The target is a BON domain-containing protein from Rhizobium sp. Root708.

Target sequence: MASMTASIKAAVAADPRIKCTNLWVSMLGSNIILEGSADSRAEETLALELARSIATSCQVLSRMLVRPTA

Starting antibody Fv, numbered sequentially along each chain: VH: QVQLPESGPRLVKPSETLSLTCSVSGESITIGYLAWTWIRQHPGKGLEWIGNILGSGSTSYSPSLKTRLTISIDTSKNQFYLRLNSATAADTAVYYCARDTFSSYYSPNDGNGMDVWGQGTTVTVSS VL: DIVMTQSPLSLPVTPGEPASISCRSSQSSRNGNSSRNADWYLQKPGQSPQLLIYLVSNRASGVPDRFSGSGSGTYFTLKISRVEAEDVGVYYCMQLVRGLLTFGQGTKVEIK

Folding the sequences together gives this model.
């Protein structure tokens, strides 16, 4: 019984291409907002793509911090 | 060059509705990764976020104002609006509109945050 | 509701002196070494606010490199390595959490 935001968070956490920490997914009307940290712009973009594929009726936006690789 | 002039009555009577317009020039209000934002500043005090609206019409409101607050958008006029019902003297403030920028799938992050502000308009709520 | 608490509230400085402003969010981080978002704004006397730092540590366009931001968990810091006279004004931190934005109460930086 995952909500749309929980499904997105789980999918991003499961994707080996995406190294995100402290990921938070919220809904603002018909918009999904991703927060947290990504290791690169490329990984932020992958997280946005994955979120968009799950929330096909929503605009997906990001306020993620892009961090150097650990 | 993007500009966000605020306009509306400068004096509002108590119990009436405070109504302001932000006119957006230099870009389309419908750009999907932008949120159009109202902020106010009481005399001698700090900044208070009121709420925002995306080009889609989706809104987010400050919990303290939510029961009196409506933010709306008119894409044909490239404007967004603030309505705050049942005004009191506590609503006396300078009101700003601002553009808040997010990253999106179609616009990778070159910058975020409220990077363009109007010059502000003072609204006084008084008998 | 999220509360952003700034310290100090008043910061008199001498030009050339470093300055540091802190901001604490009532919302805790799930990963203690990772930062959530926090932005910094400056309102110079008589002006609209202007963006300085977005997403904890990124300088906005045109912002001098003497300004830097950092943060861990719910604690965020803005530093000015050498204050200049043009840096006077009120500094605000801001955080977006769950679609709601909250400003700190402001720190007034002025030349003593």
């Amino acid at each position: 019984m995952a909500s749309m935001t929980a499904s997105i968070k789980a999918a991003v956490a499961a994707d080996p291409r995406i190294k995100c920490t402290n990921l938070w997914v919220s809904m603002l009307g018909s918009n999904i907002i991703l927060e947290g940290s990504a290791d690169s712009r490329a990984e932020e973009t992958l997280a946005l793509e994955l979120a968009r594929s799950i929330a096909t009726s929503c605009q997906v936006l990001s306020r993620m911090l892009v961090r150097p690789t650990a | 060059q993007v500009q966000l002039p605020e306009s509306g009555p400068r004096l509002v009577k108590p119990s009436e509705t405070l109504s302001l317009t932000c006119s957006v020039s230099g870009e389309s209000i419908t750009i999907g990764y932008l949120a159009w934002t109202w902020i106010r500043q009481h005399p001698g005090k700090g900044l208070e976020w009121i709420g925002n609206i995306l080009g889609s019409g989706s809104t987010s409101y400050s919990p303290s104002l939510k029961t009196r607050l409506t933010i709306s958008i008119d894409t044909s006029k490239n404007q967004f609006y603030l309505r705050l019902n049942s005004a009191t003297a506590a609503d006396t403030a300078v009101y700003y509109c601002a553009r808040d920028t997010f990253s999106s799938y179609y616009s990778p992050n070159d910058g975020n945050g409220m990077d363009v502000w109007g010059q502000g308009t003072t609204v006084t709520v008084s008998s | 509701d999220i509360v952003m608490t700034q310290s100090p509230l008043s910061l008199p400085v001498t030009p050339g002196e470093p300055a540091s402003i802190s901001c604490r969010s009532s919302q805790s981080s799930r990963n203690g070494n990772s930062s959530r978002n926090a932005d910094w704004y400056l309102q110079k006397p008589g002006q609209s606010p202007q963006l300085l730092i977005y997403l904890v540590s990124n300088r906005a366009s045109g912002v001098p490199d003497r300004f830097s931001g950092s943060g861990s968990g719910t604690y965020f810091t803005l530093k000015i390595s050498r204050v200049e006279a043009e840096d006077v004004g009120v500094y605000y931190c801001m955080q977006l959490v769950r679609g709601l934005l909250t400003f700190g109460q402001g720190t007034k930086v002025e030349i003593k």

Nothing here was tested in an assay, and every structure and effect on binding is a model's prediction.

Regarding the target, the light-chain S34P variant is predicted to be about as good a binder as the starting Fv, which remains the parent. In CDR-L1, S34 only grazes target N22, whereas proline rests against target W24. Proline rings often sit well on aromatic faces, but this contact brings no clear benefit here.

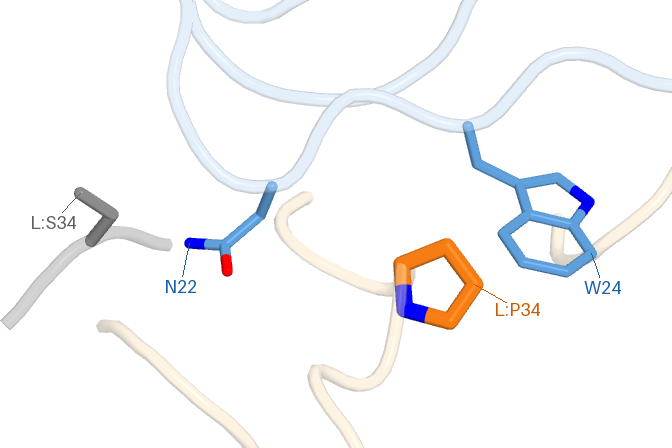
Light-chain S34P near target N22 and W24, with the old binder overlaid on the new pose, the old side chain gray, the new one orange and target residues blue. These views use one predicted model apiece and draw its polar contacts as dashes; the text counts only contacts that most of the models share.

When heavy-chain F102L is introduced into the parent, predicted binding is weakened, and the mutation is dropped. F102 in CDR-H3 lies across target I33, L61 and R63, all on strands. With leucine, the complex cannot be modelled reliably. Hydrophobicity alone seems insufficient, perhaps because a broad, flat ring is needed to cover these side chains.

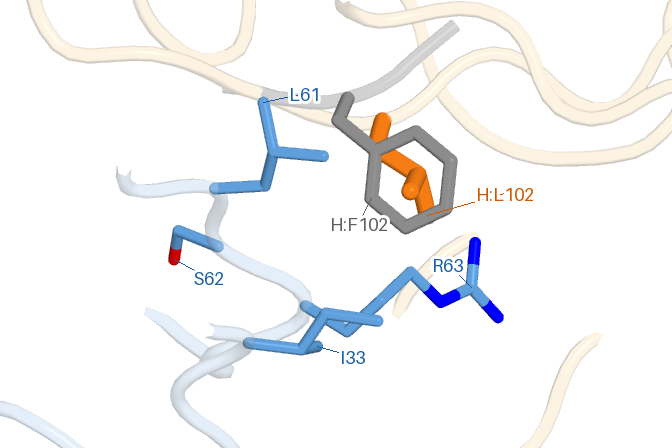
Heavy-chain F102L with target I33, L61, S62 and R63.

For light-chain L96M, predicted binding is higher, and this design becomes the parent. Leucine at this CDR-L3 position lies against target E35, while methionine reaches target R63. Its longer, unbranched side chain may fit better along the arginine. Elsewhere, heavy-chain D110 gains a salt bridge to target R41, and light-chain R36 meets target W24.

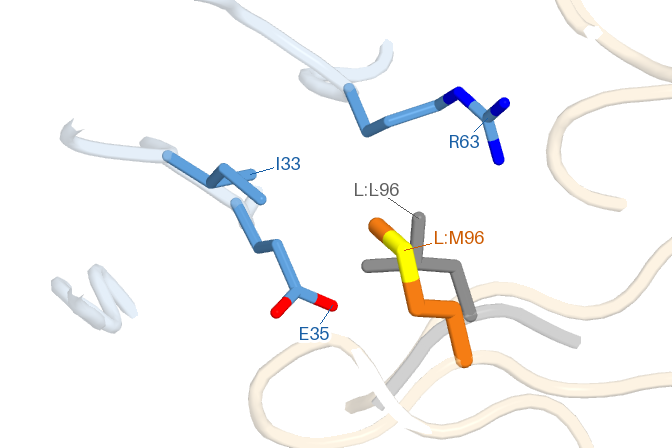
Light-chain L96M with target I33, E35 and R63.

For the light-chain S34Y variant, the predicted affinity declines sharply, so the parent stays. S34 has no stable target contact in this parent, and the tyrosine variant has no dependable pose. Lost contacts cannot explain the result, though a bulky ring may be hard to accommodate in this part of CDR-L1.

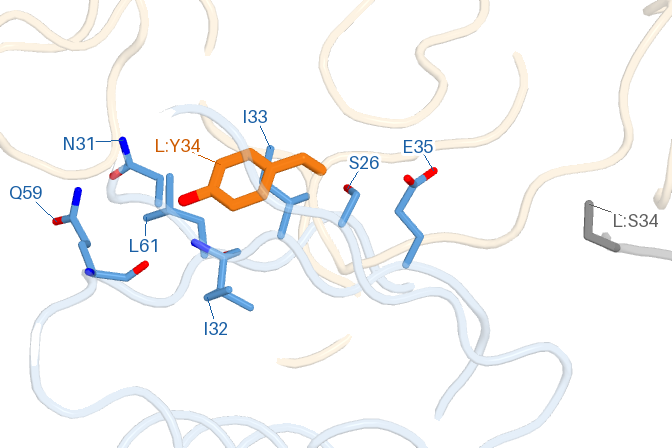
Light-chain S34Y overlaid on the earlier design's pose, with target residues including I33, E35 and L61.

Regarding the target, the heavy-chain S104K variant is a worse predicted binder than the parent and is set aside. S104 in CDR-H3 lightly brushes target L48, V60 and L61, and with lysine the binding mode becomes uncertain. A long, charged side chain probably suits these hydrophobic neighbors poorly.

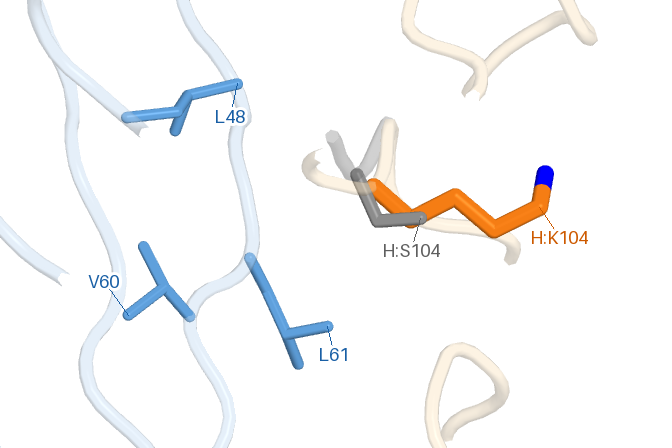
Heavy-chain S104K with target L48, V60 and L61.

When heavy-chain T59V and S103I and light-chain N37D are introduced together, predicted binding is greatly weakened, and none is kept. In the parent, T59 in CDR-H2 skims target L28, S103 in CDR-H3 forms a backbone-to-backbone hydrogen bond with target S62, and N37 in CDR-L1 bonds to the backbone of target R63. The variant cannot be placed with confidence. A branched isoleucine could disturb the backbone pairing, and aspartate lacks asparagine's hydrogen-bond donor, but the effects cannot be separated.

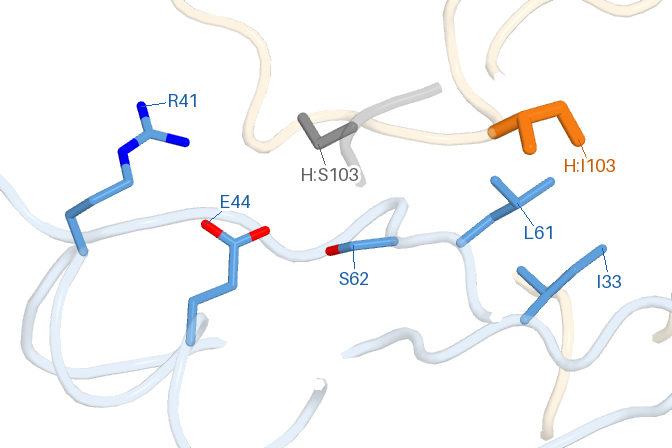
Heavy-chain S103I overlaid on the earlier design's pose, with target residues including L61 and S62.

For heavy-chain Y33M and S103W with light-chain N37L, predicted binding is much lower, and the parent is unchanged. Y33 in CDR-H1 only grazes target Q59 and L61, while S103 and N37 make the hydrogen bonds just described. Again no reliable complex emerges. Both of these triple mutants enlarge residue 103 and remove the amide at 37, which casts suspicion on those positions without isolating either.

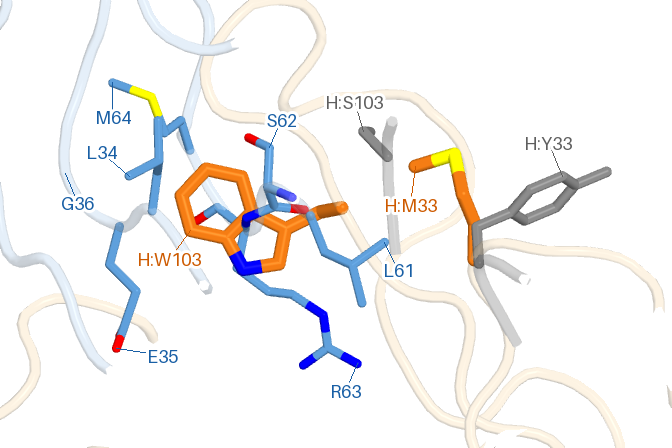
Heavy-chain S103W and Y33M overlaid on the earlier design's pose, with target residues including L61, S62 and R63.

For the variant combining heavy-chain Y106D with light-chain S34P and R36D, the predicted affinity improves greatly, and all three pass into the new parent. In CDR-H3, Y106 lies against and hydrogen-bonds to target R52, on a helix; aspartate makes a salt bridge there instead. In CDR-L1, P34 settles against target W24 and E35. R36 gives up its contact with target W24 and its salt bridge to target E35, and D36 hydrogen-bonds to target S37.

Heavy-chain S58 and Y105 also gain hydrogen bonds to the target backbone at L28 and V60, while a few contacts disappear, including the heavy-chain D110 salt bridge. Charge pairing with target R52 is a plausible contributor, but no single mutation can take the credit, and S34P alone was neutral in the starting Fv.

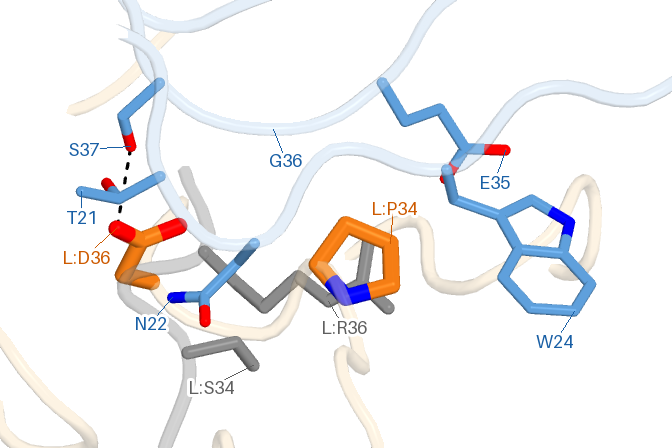
Light-chain R36D and S34P, with the old binder overlaid on the new pose, near target residues including W24, E35 and S37.

Regarding the target, the light-chain P34W, V56Y and S57I variant is predicted to bind far worse than the parent and is discarded. W34 touches target N22 in place of proline's partners, W24 and E35. In CDR-L2, Y56 keeps valine's contact with target L65, and I57 just reaches target V66 and R67, where serine had no lasting partner. CDR-L1 gains other contacts, but heavy-chain Y105 loses target L48 and V60, and light-chain G99 loses its backbone hydrogen bond to target E35. The added bulk may shift the wider interface.

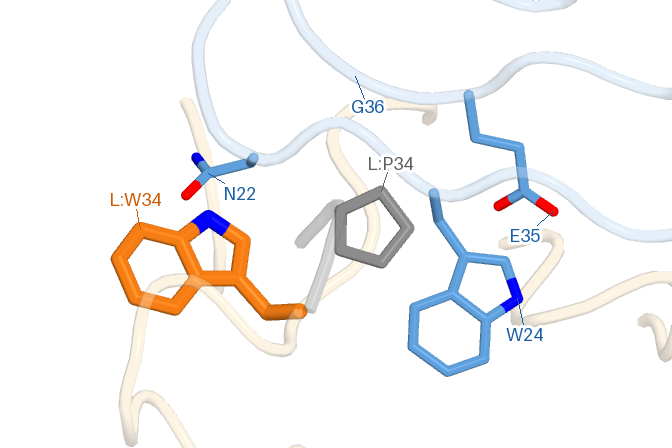
Light-chain P34W with target N22, W24, E35 and G36.

When light-chain N33P is introduced, predicted binding is weakened, so the parent is retained. N33 in CDR-L1 hardly meets target N22, whereas proline contacts both N22 and W24. However, the neighboring light-chain P34 moves off target W24 and E35 onto N22. Consecutive prolines may constrain the loop so that one contact comes at the expense of another.

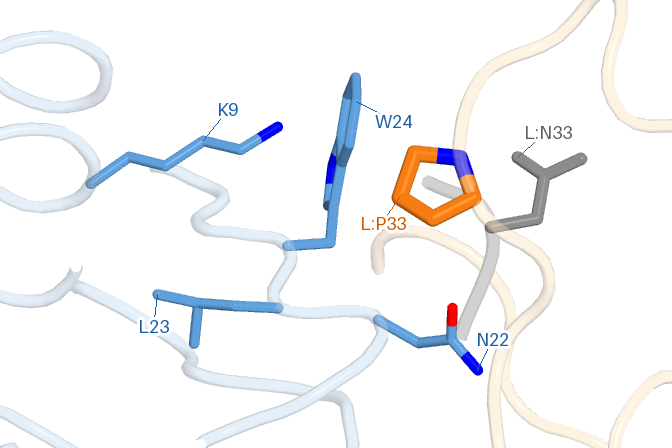
Light-chain N33P with target K9, N22, L23 and W24.

For light-chain L55K, V56F and M96K together, predicted binding is far lower, and all are dropped. In the parent, L55 in CDR-L2 covers target R63, M64 and L65, V56 touches target L65, and M96 lies against target E35 and R63. The variant yields no trustworthy pose. Placing lysines beside target R63 could cause repulsion, although the phenylalanine may also contribute.

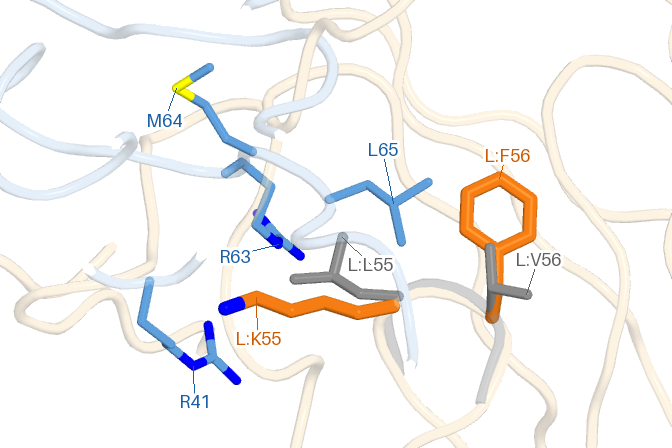
Light-chain L55K and V56F overlaid on the earlier design's pose, with target R41, R63, M64 and L65.

For the heavy-chain L54E variant, the predicted affinity declines, and leucine stays. L54 in CDR-H2 rests against target N31. Glutamate hydrogen-bonds to that residue, but heavy-chain S56 loses its own bond to it, and heavy-chain Y105 loses its bond to target V60. The new bond may merely replace an existing one while bringing a charge near hydrophobic target residues.

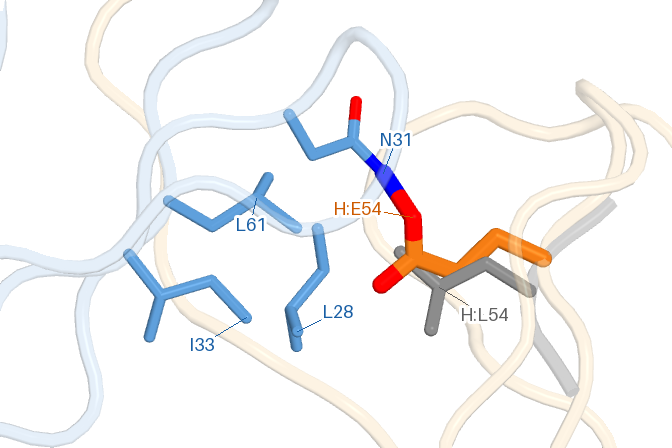
Heavy-chain L54E with target L28, N31, I33 and L61.

Regarding the target, the variant with heavy-chain S56A and light-chain V97I and R98L is a worse predicted binder than the parent and is not pursued. Alanine removes the hydroxyl that bonds to target N31. In CDR-L3, I97 is as marginal to target E35 as valine was. R98 lies on target W24 and bonds through its backbone to target E35, whereas leucine only skims target S26 and E35. Light-chain G99 also loses its bond to E35. Losses on both chains could account for the decline.

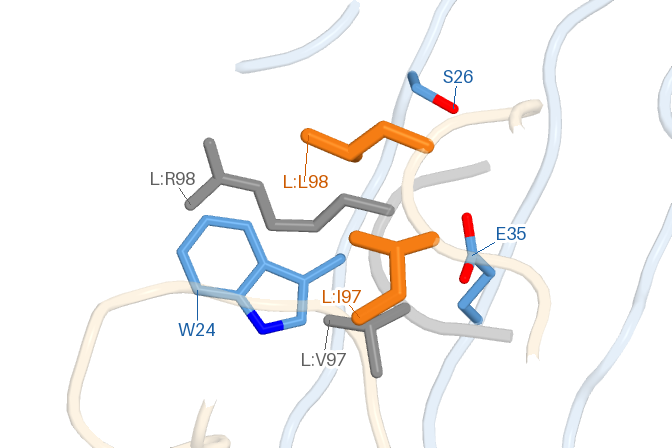
Light-chain R98L and V97I with target W24, S26 and E35.

When light-chain M96G is introduced, predicted binding is greatly weakened, and methionine is kept. Glycine loses the contact with target R63 and scarcely reaches target E35. Heavy-chain N112 also leaves target R63, and light-chain P34 leaves target W24. Together with L96M, this suggests that a long side chain here fills space and supports the surrounding contacts.

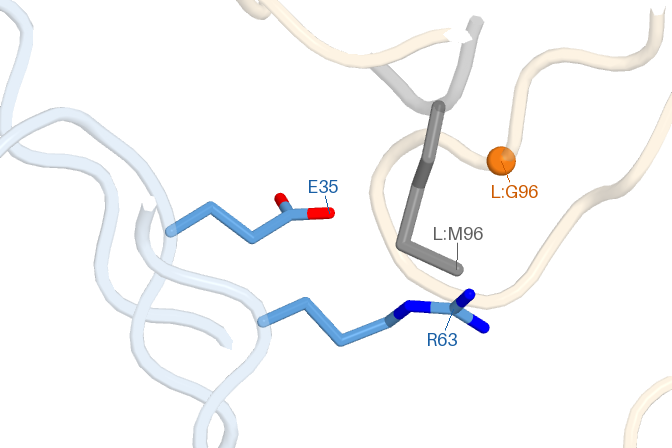
Light-chain M96G with target E35 and R63.

For heavy-chain F102D, predicted binding is much lower, so the parent stands. The ring's contacts with target I33, L61 and R63 give way to an uncertain pose. Aspartate might seem a good partner for the arginine, but this result and F102L both point to a need for a large aromatic surface.

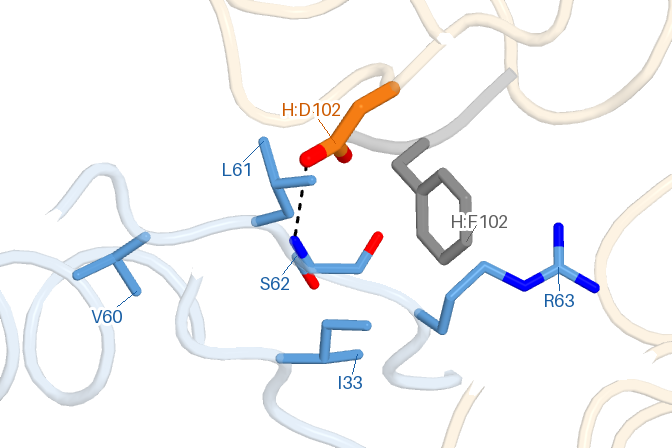
Heavy-chain F102D with target I33, V60, L61, S62 and R63.

For the variant with heavy-chain S60F and Y105I and light-chain R98N, the predicted affinity declines, and none is carried forward. F60 in CDR-H2 reaches target L28 and I33, where serine only brushed L28. I105 keeps tyrosine's contacts with target L48, E49 and R52 but lacks the backbone bond to target V60. N98 touches and hydrogen-bonds to target W24 but loses the backbone bond to target E35. Heavy-chain S58 also loses its bond to target L28. The new contacts apparently do not make up for these losses.

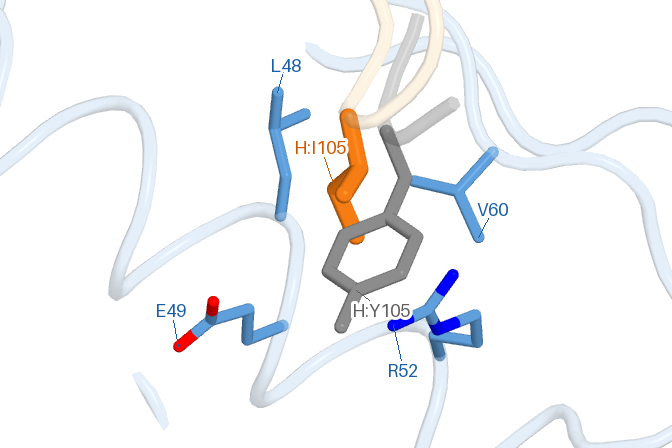
Heavy-chain Y105I with target L48, E49, R52 and V60.

Regarding the target, the heavy-chain D100E variant is a better predicted binder and becomes the parent. D100 in CDR-H3 forms a salt bridge with target R63, yet the longer glutamate has no persistent target contact. Meanwhile, light-chain N37 gains a hydrogen bond to target R63, and heavy-chain L54 gains contact with target L28. The benefit may be indirect, since the mutated residue's own contacts do not explain it.

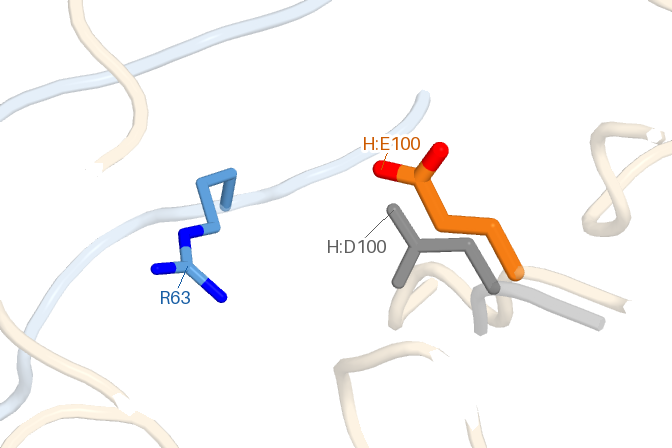
Heavy-chain D100E with target R63.

When heavy-chain Y105P is introduced, predicted binding is weakened, and tyrosine is retained. Y105 lies along target L48, E49 and R52. Proline keeps L48 and R52 and reaches V60 but loses E49, while heavy-chain L54 leaves target L28. A smaller ring probably covers the helix less well and may also restrict the CDR-H3 backbone.

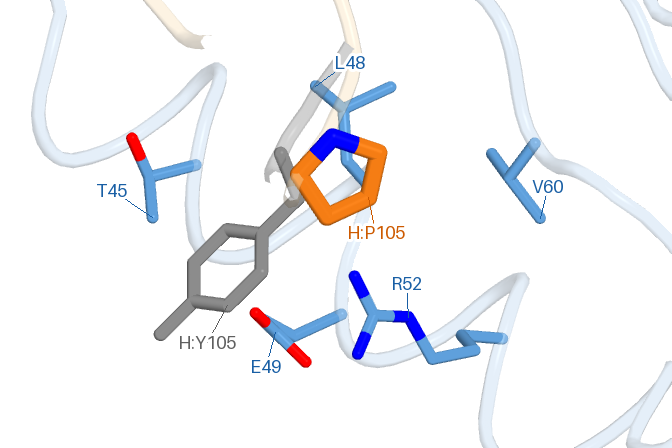
Heavy-chain Y105P with target T45, L48, E49, R52 and V60.

The best design overall carries heavy-chain D100E and Y106D and light-chain S34P, R36D and L96M. It is predicted to bind far better than the starting Fv, and its interface is modelled with confidence.

Final sequence: VH: QVQLPESGPRLVKPSETLSLTCSVSGESITIGYLAWTWIRQHPGKGLEWIGNILGSGSTSYSPSLKTRLTISIDTSKNQFYLRLNSATAADTAVYYCARETFSSYDSPNDGNGMDVWGQGTTVTVSS VL: DIVMTQSPLSLPVTPGEPASISCRSSQSSRNGNPSDNADWYLQKPGQSPQLLIYLVSNRASGVPDRFSGSGSGTYFTLKISRVEAEDVGVYYCMQMVRGLLTFGQGTKVEIK

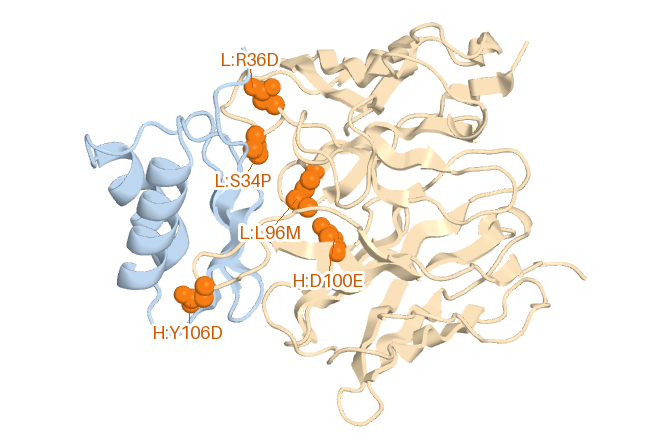
The final complex, with the target pale blue, the binder pale orange and the side chains that differ from the start as orange spheres.

The predictions favor a binder that surrounds target R63 and the strand carrying it. That means an aromatic ring at heavy-chain 102, a long nonpolar side chain at light-chain 96 and leucine at light-chain 55, with light-chain N37 and D39 as polar partners for the arginine. Heavy-chain 100 does better as glutamate than aspartate, even without a direct contact. Small serines at heavy-chain 103 and 104 appear to suit the close approach in which S103 pairs with the backbone of target S62.

On the target helix, the models favor tyrosine at heavy-chain 105, beside an aspartate at 106 that pairs with target R52. Around target W24 and E35, they favor light-chain P34 and R98 and the backbone bonds from CDR-L3, though the support for P34, D36 and heavy-chain D106 comes from their combination. At target L28 and N31, they favor nonpolar heavy-chain L54 alongside the hydrogen-bonding S56 and S58.

The changes to avoid, according to these predictions, are shrinking heavy-chain 102 or 105 or light-chain 96, placing a charge at heavy-chain 54, 102 or 104, and putting a bulky aromatic at light-chain 34 or another proline just before it. Lysines near target R63 are also suspect. A new contact at the mutated residue is a poor guide unless the rest of the interface holds.